Scientist: The target is an NAD-binding protein from Microbacterium, possibly just one domain of it: MEGLGPVLDALAAPGGVEVIGTDPADAQTVKLLSNLLWFGQVIAVTEALLLGRAMGLEPATLRALLATRAGSSVVLERDYEAVLRGDYMASFSLDRVIEQLATASALATELHVPFELSTLVEKTHRAAREAFGPIAGELLAARLLEERDGRALRA

The starting binder is a nanobody, numbered sequentially along its chain: QVQLQESGGGLVQAGGSLRLSCAASGTTSRILVTGWYRQAPGKEREFVATIFRSGSTYYADSVKGRFTISRDNAKNTVYLQMNSLKPEDTAVYYCAVQRINSFTFDYWGQGTQVTVSS

The two are predicted to dock like this:
């Protein structure tokens, strides 16, 4: 089912959200799950770039190389360049990030879905919310990880 | 282990200033971020300001421009300079730290009362 990713990317074009399927509740579910992936990918990409830098690779070069490989994502390819400019975005509050992650976690518990990775994702974004406050900045978990490492990824 | 001691609270008229201090002791080399939170009676504890080991600072919108967080590394002390105080700033102010690789602020002071009269 490898062709679904590009279709979902096209349907999730910036500036608008289209209803997918016939039930509005399904569109809200897809949005929640899309955001869940996005929030987790921010952390995964940050860790990969921090590790690559520790191994001697320049972060902007590494991001560009990885963007063409099997592990790529919209986060890695499009959105993460903001972090490399020192821009942690401002369209989405950390409280909203946490609210969505808590909703997904509650659903996983109710429906008995394994959720260990996403639980760590939630903890990391919560740590960012505590350290940065209730400000806008959907990439601030990346900033927290940079602070833990001791140096920002930006050039 | 980290121990935190707040000081500098008190009673002040609206428009006045106070400087809070948070002195840290114990194993301070692993502190990533030190912050101030406040809690008014009947309300939830709310974020005020933080300073990272790197020197980066962040502020709640309600205090930005009026409060300044700073650090004296020689004394292991973080300060909150509070200017243009308003009655809405009345609260117990808590100092807290998050250590490297902690998922939360895991050390808290006992708090210091700030009362702003109109």

Where do they meet?

Colleague: All the structures and outcomes here come from computation, not measurement. The site covers the target's helical residues from Leu120 to Phe132, a loop from Gly133 to Ile135, and a helical stretch from Leu140 to Arg148. The binder's CDR2 lies over the middle, CDR3 reaches Leu120, Glu130 and Arg148, and CDR1 touches Glu147 and Arg148. Its framework residues Tyr37 and Phe47 meet the target around Glu130 and Pro134.

Scientist: Does predicted binding get worse or better with the binder's Tyr58 to His?

Colleague: Most likely neither. Both rings at this CDR2 position rest against the target's Phe132, so the smaller one appears to do the same job. The starting design remains the running best.

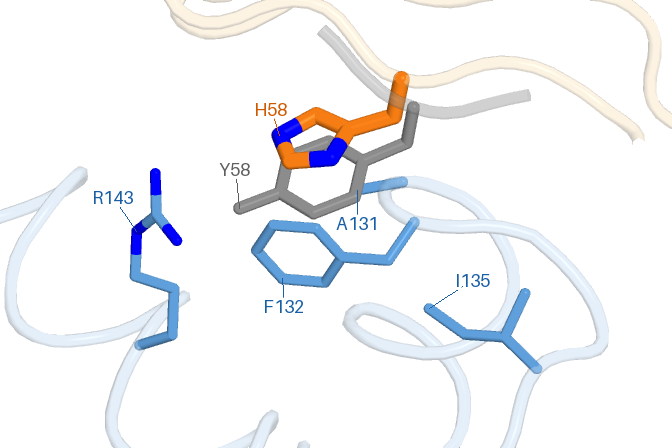
Tyr58 to His near the target's Phe132, Ile135 and Arg143, with the old side chain gray, the new one orange and target residues blue. Throughout, dashed lines are the polar contacts of just the one model drawn; the discussion ignores those that don't recur across predictions.

Scientist: Tighter or looser predicted binding after Phe105 to Glu?

Colleague: Neither, really, so it isn't kept. In CDR3, Phe105 lies against the target's Glu130 and Ala131, and its backbone hydrogen-bonds to Glu130. Glutamate holds no steady contact, while the binder's Phe103 trades the target's Thr124 for Arg148. The contacts don't explain why the loss costs so little.

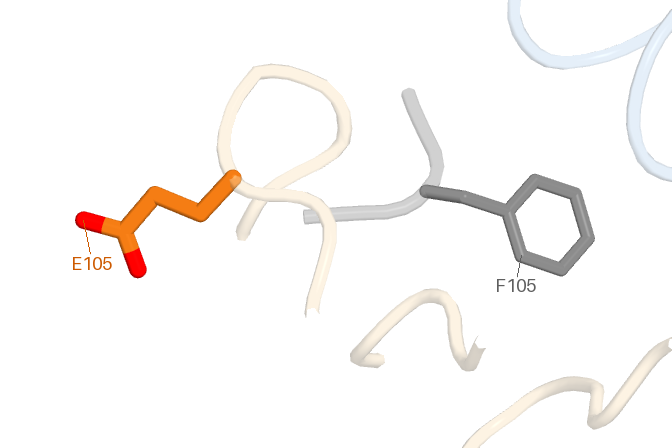
Phe105 to Glu, with the old binder laid onto the new pose and no target residue close enough to draw.

Scientist: Does Phe52 to Tyr, together with Asn101 to Tyr, weaken the interaction?

Colleague: Yes, it is predicted to weaken greatly, and no reliable bound arrangement emerges. Phe52 in CDR2 sits among the target's Ala131, Phe132, Leu144 and Glu147, whereas Asn101 in CDR3 only grazes Arg148. An added hydroxyl may fit poorly in the largely nonpolar space around Phe52, but this candidate can't separate the two substitutions.

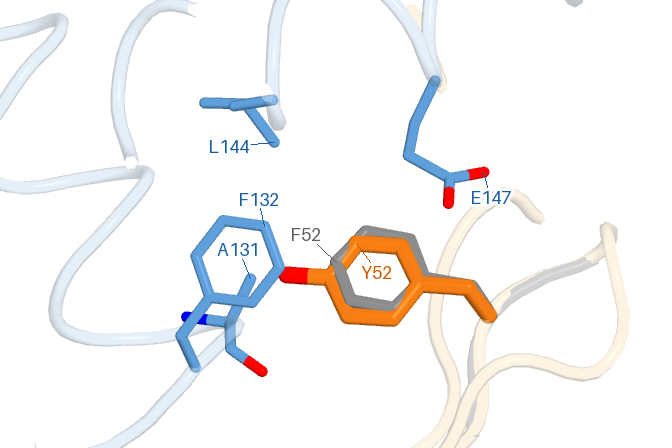
Phe52 to Tyr, laid onto the earlier pose beside the target's Ala131, Phe132, Leu144 and Glu147.

Scientist: True or false: Thr50 to Val would outperform the running best.

Colleague: False, it is expected to underperform badly, with no convincing placement on the target. Thr50 in CDR2 touches the target's Ala131 and hydrogen-bonds to its backbone. Valine has nearly the same shape but a methyl in place of the hydroxyl, which suggests that the hydrogen bond matters a great deal.

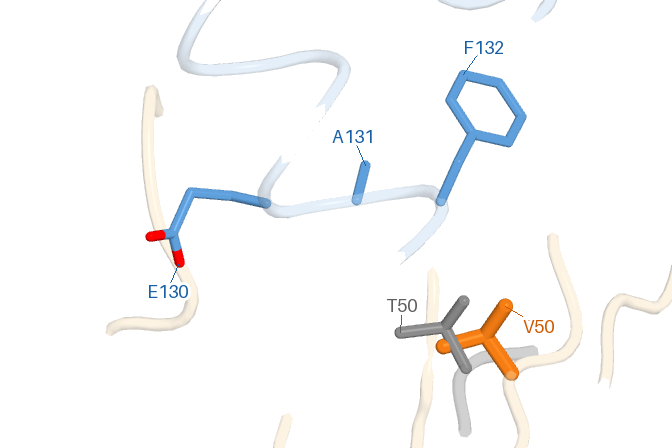
Thr50 to Val beside the target's Glu130, Ala131 and Phe132.

Scientist: Is binding worse or better with Asn101 to Tyr plus Thr104 to Ser?

Colleague: Better, the prediction says, and this becomes the running best. Tyr101 settles against the target's Arg148, which asparagine hardly reached, and aromatic rings pair well with arginine's flat, charged end. Ser104, also in CDR3, gives up threonine's hydrogen bond to the target's Glu130. The tyrosine is the plausible source of the gain, though the two arrive together. Its presence here also makes Tyr52 the likelier cause of the earlier setback.

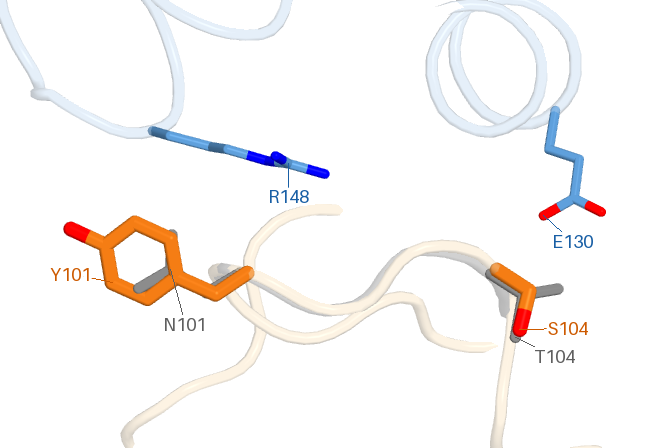
Asn101 to Tyr and Thr104 to Ser, with the target's Glu130 and Arg148.

Scientist: Tighter or looser after Ser104 to Tyr?

Colleague: Much looser, by prediction, and the complex can't be placed with confidence. Serine only brushes the target's Glu130, so there is little contact to lose. More likely, a large ring crowds this spot or disturbs the shape of CDR3.

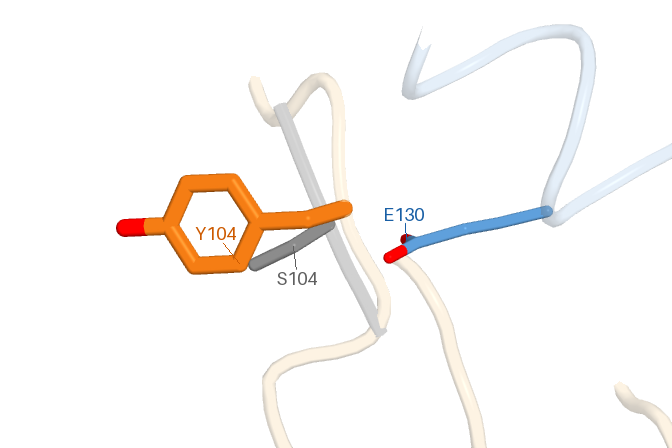
Ser104 to Tyr, laid onto the earlier pose beside the target's Glu130.

Scientist: Does Tyr58 to Trp weaken the interaction?

Colleague: No, the modelled interaction tightens, and Trp58 joins the running best. Tyrosine lies against the target's Phe132 alone, whereas tryptophan also reaches Ile135, Leu140 and Arg143. The binder's Ser56 loses a hydrogen bond to the target's Glu147, but the wider hydrophobic coverage seems to outweigh that. It fits the histidine result too, since that ring reaches nothing new and gains nothing.

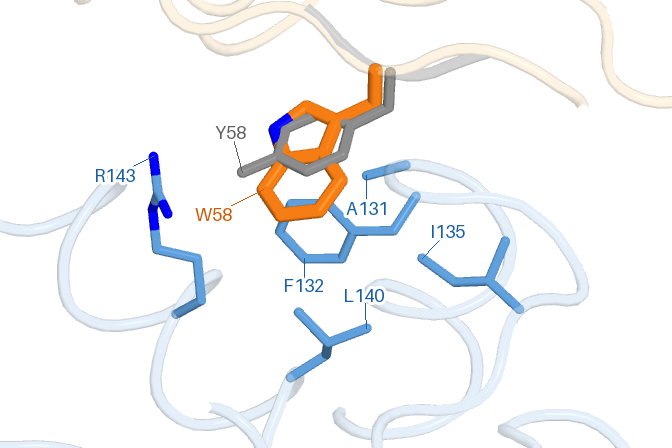
Tyr58 to Trp among the target's Phe132, Ile135, Leu140 and Arg143.

Scientist: True or false: Ser104 to Thr would beat the running best.

Colleague: False, the two are predicted to tie, and serine stays. Threonine restores the hydrogen bond to the target's Glu130 without any clear benefit. Either small hydroxyl residue seems to serve, which strengthens the case that Tyr101 supplied the gain when it came in with Ser104.

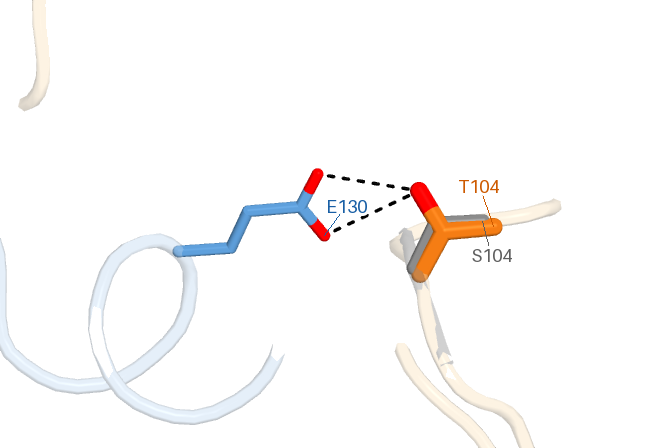
Ser104 to Thr beside the target's Glu130.

Scientist: Does binding get worse or better with Ser56 to Lys?

Colleague: Far worse, going by the prediction. Ser56 in CDR2 hydrogen-bonds to the target's Arg143. Lysine only skims Arg143 and Glu147, and the binder's Trp58 loses contact with the target's Leu140. A long, positive side chain is probably a poor neighbour for that arginine, and it forms no compensating salt bridge with the glutamate.

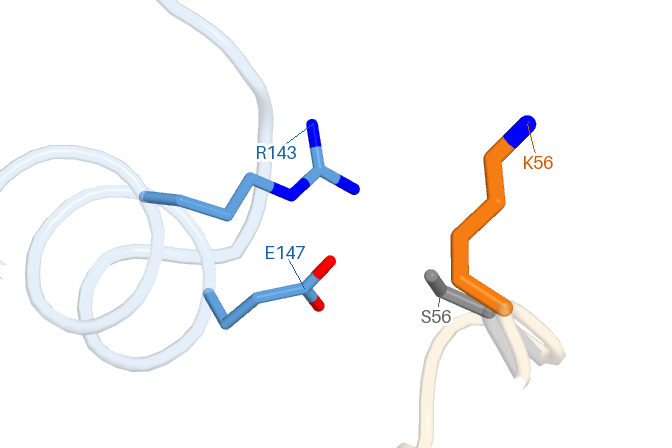
Ser56 to Lys near the target's Arg143 and Glu147.

Scientist: Tighter or looser after Gln98 to Met?

Colleague: Tighter, as computed, so Met98 is carried forward. Gln98 in CDR3 hydrogen-bonds to the backbone of the target's Ala127, and methionine replaces that bond with nonpolar contact against the same residue. The binder's Ile100 also gains a backbone hydrogen bond and packing with the target's Arg148, although Phe52 loses touch with Leu144. The benefit may come both from a hydrophobic side chain suiting alanine and from a better-seated CDR3.

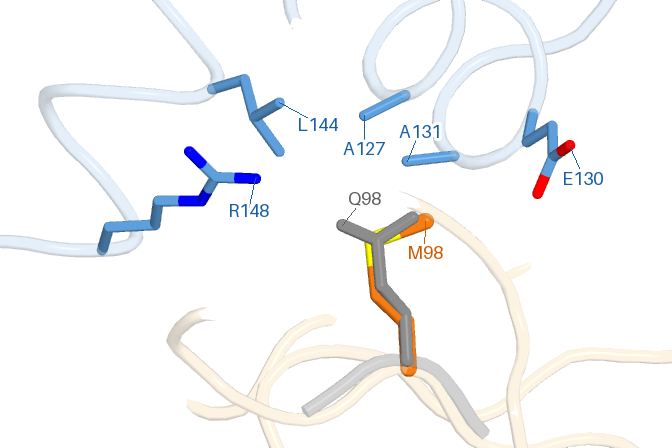
Gln98 to Met near the target's Ala127, Glu130, Ala131, Leu144 and Arg148.

Scientist: Does Ser102 to Gly, along with Phe103 to Tyr, weaken the interaction?

Colleague: No, the predicted interaction is essentially unaffected, and neither is kept. In CDR3, glycine preserves the hydrogen bond to the target's Arg148, which comes from the backbone and needs no side chain. Tyr103 retains the target's Lys123 and Thr124 but misses Leu120. Elsewhere, the binder's Phe52 regains Leu144 and Ile100 stops packing against Arg148, so the small shifts may cancel.

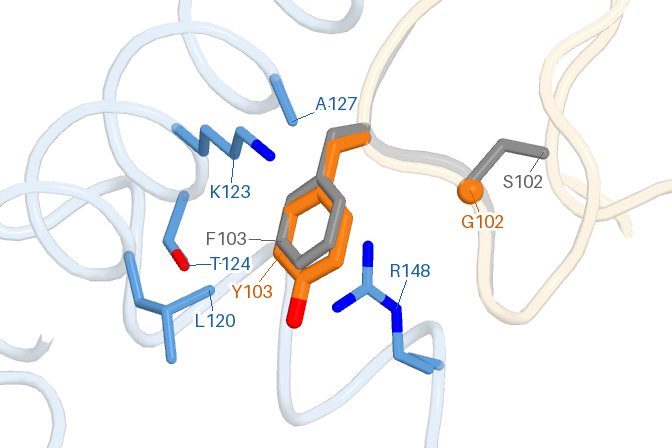
Ser102 to Gly and Phe103 to Tyr, with the target's Leu120, Lys123, Thr124 and Arg148.

Scientist: True or false: Phe103 to Tyr alone would outperform the running best.

Colleague: False, they are expected to tie, so phenylalanine stays. Both rings lie against the target's Leu120, Lys123 and Thr124. This patch apparently has room for a hydroxyl but offers no reward for it.

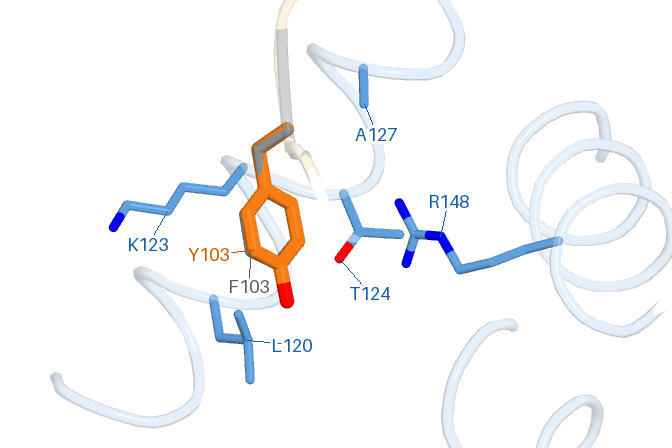
Phe103 to Tyr beside the target's Leu120, Lys123 and Thr124.

Scientist: Is predicted binding worse or better with Arg53 to His?

Colleague: Most likely neither, and the running best stands. Arg53 in CDR2 has only a glancing contact with the target's Arg148, and histidine has no lasting one. Removing a positive charge near another might seem helpful, but this position is probably too peripheral for that to count.

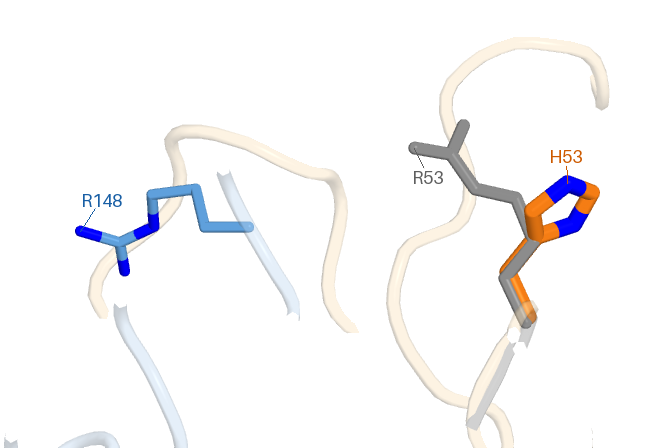
Arg53 to His near the target's Arg148.

Scientist: Tighter or looser after Ser104 to Gly with Phe105 to Glu?

Colleague: Far looser in the prediction, with no trustworthy bound structure. Ser104 scarcely meets the target, but Phe105 covers the target's Glu130 and Ala131 and bonds to Glu130 through its backbone. Glu105 alone is tolerated in the starting design, so it isn't a sufficient explanation. Glycine may make CDR3 too flexible to absorb that loss, or the substitutions adopted since may have changed what the loop tolerates.

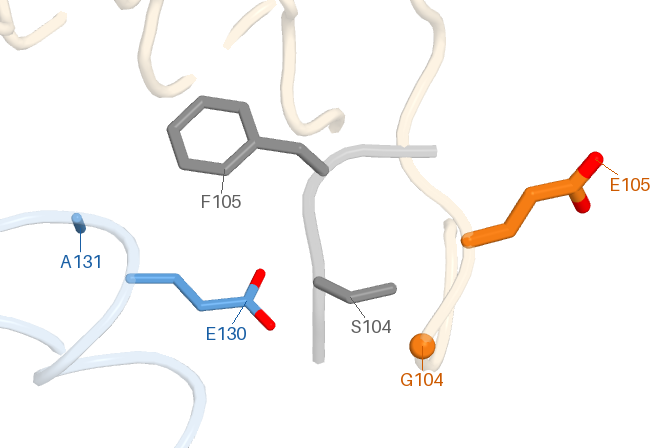
Ser104 to Gly and Phe105 to Glu, laid onto the earlier pose beside the target's Glu130 and Ala131.

Scientist: Does Phe52 to Tyr, combined with Trp58 to Val, weaken the interaction?

Colleague: Yes, the expected weakening is severe, and no dependable pose is found. Phe52 meets the target's Ala131, Phe132 and Glu147, while Trp58 spans Phe132, Ile135 and Leu140, so both rings around Phe132 change at once. Valine is probably too short to cover that patch. Both candidates containing Tyr52 fare badly, though neither tests it alone.

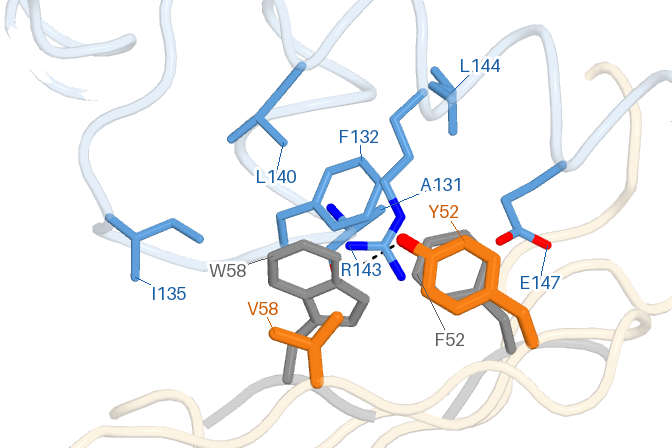
Phe52 to Tyr and Trp58 to Val among the target's Ala131, Phe132, Ile135, Leu140 and Glu147.

Scientist: True or false: Phe103 to Leu would outperform the running best.

Colleague: False, the prediction is a tie, and leucine isn't adopted. It keeps the target's Lys123 and Thr124 and exchanges Leu120 for Ala127. The binder's Phe52 regains Leu144, while Ile100 loses its packing against Arg148 and Ser102 its backbone bond to that residue. Position 103 seems to need some hydrophobic bulk, but not necessarily a ring.

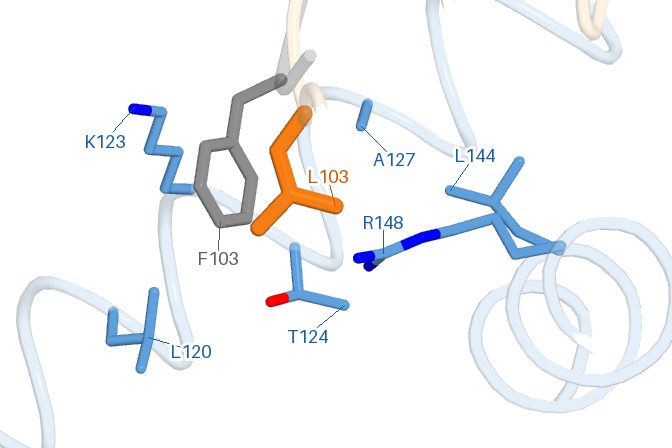
Phe103 to Leu near the target's Leu120, Lys123, Thr124 and Ala127.

Scientist: Does binding get worse or better with Ser102 to Asp plus Phe105 to Arg?

Colleague: Much worse, the modelling suggests. On paper, aspartate could pair with the target's Arg148 and arginine with its Glu130, yet neither makes a stable contact. The backbone bonds from both positions disappear, along with Phe105's packing and Ile100's bond to Arg148. The binder's Phe103 moves from Lys123 and Thr124 toward Ala127 and Leu144, and Phe52 regains Leu144. CDR3 appears to be displaced, though neither substitution can be singled out.

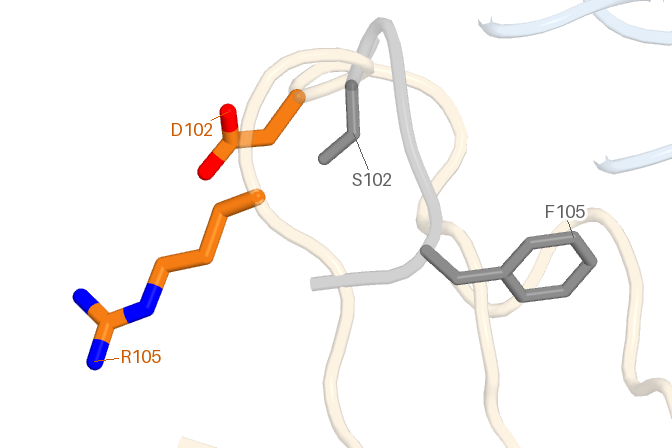
Ser102 to Asp and Phe105 to Arg, with the old binder laid onto the new pose and no target residue close enough to draw.

Scientist: Tighter or looser after Phe52 to Asp with Phe103 to Gly?

Colleague: A great deal looser, as predicted. Asp52 forms a salt bridge with the target's Arg143, but it sits against the like-charged Glu147 and leaves Ala131 and Phe132. Gly103 abandons the target's Leu120, Lys123 and Thr124, and the binder's Met98 loses Ala127. The binder's Val33 gains contact with Ala131, and Arg53 bonds to the backbone of Glu147 and Arg148. Those additions apparently can't make up for losing two large hydrophobic side chains.

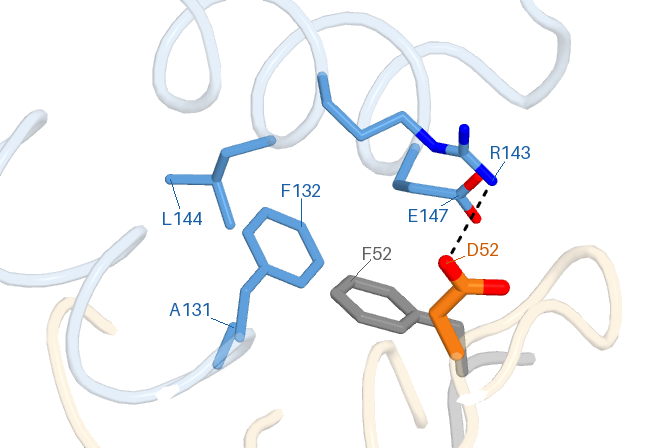
Phe52 to Asp among the target's Ala131, Phe132, Arg143, Leu144 and Glu147.

Scientist: Which design comes out best overall?

Colleague: The one carrying Tyr58 to Trp, Gln98 to Met, Asn101 to Tyr and Thr104 to Ser: QVQLQESGGGLVQAGGSLRLSCAASGTTSRILVTGWYRQAPGKEREFVATIFRSGSTWYADSVKGRFTISRDNAKNTVYLQMNSLKPEDTAVYYCAVMRIYSFSFDYWGQGTQVTVSS

It is predicted to bind far better than the starting design, with a confidently modelled interface, although Tyr101 is no longer among its steady contacts.

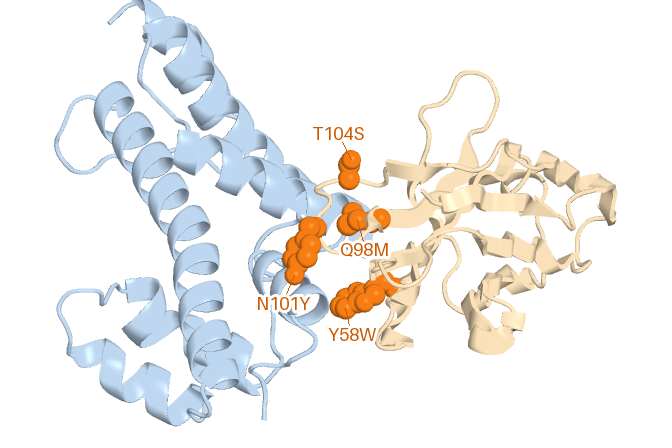
The final complex, with the target pale blue, the binder pale orange and side chains that differ from the start as orange spheres.

Scientist: So what does this target want from a binder?

Colleague: The predictions favor hydrophobic coverage around the target's Ala131 and Phe132, using the binder's Phe47, Phe52 and a broad Trp58 that extends to Ile135 and Leu140. They favor small hydroxyl side chains alongside, especially Thr50 for the backbone of Ala131 and Ser56 for Arg143. In CDR3, they favor methionine at 98 against the target's Ala127, probably tyrosine at 101, a sizeable phenylalanine, tyrosine or leucine at 103, and serine or threonine at 104. The backbone bonds from that loop to the target's Glu130 and Arg148 look worth preserving as a group.

They argue against removing the hydroxyl at 50, putting lysine at 56 or putting a large ring at 104. Replacing Phe52, or charging position 105 while also altering a nearby CDR3 residue, looks risky too, though that evidence comes from paired substitutions. Despite the charged residues around this site, no candidate that adds a charge improves predicted binding.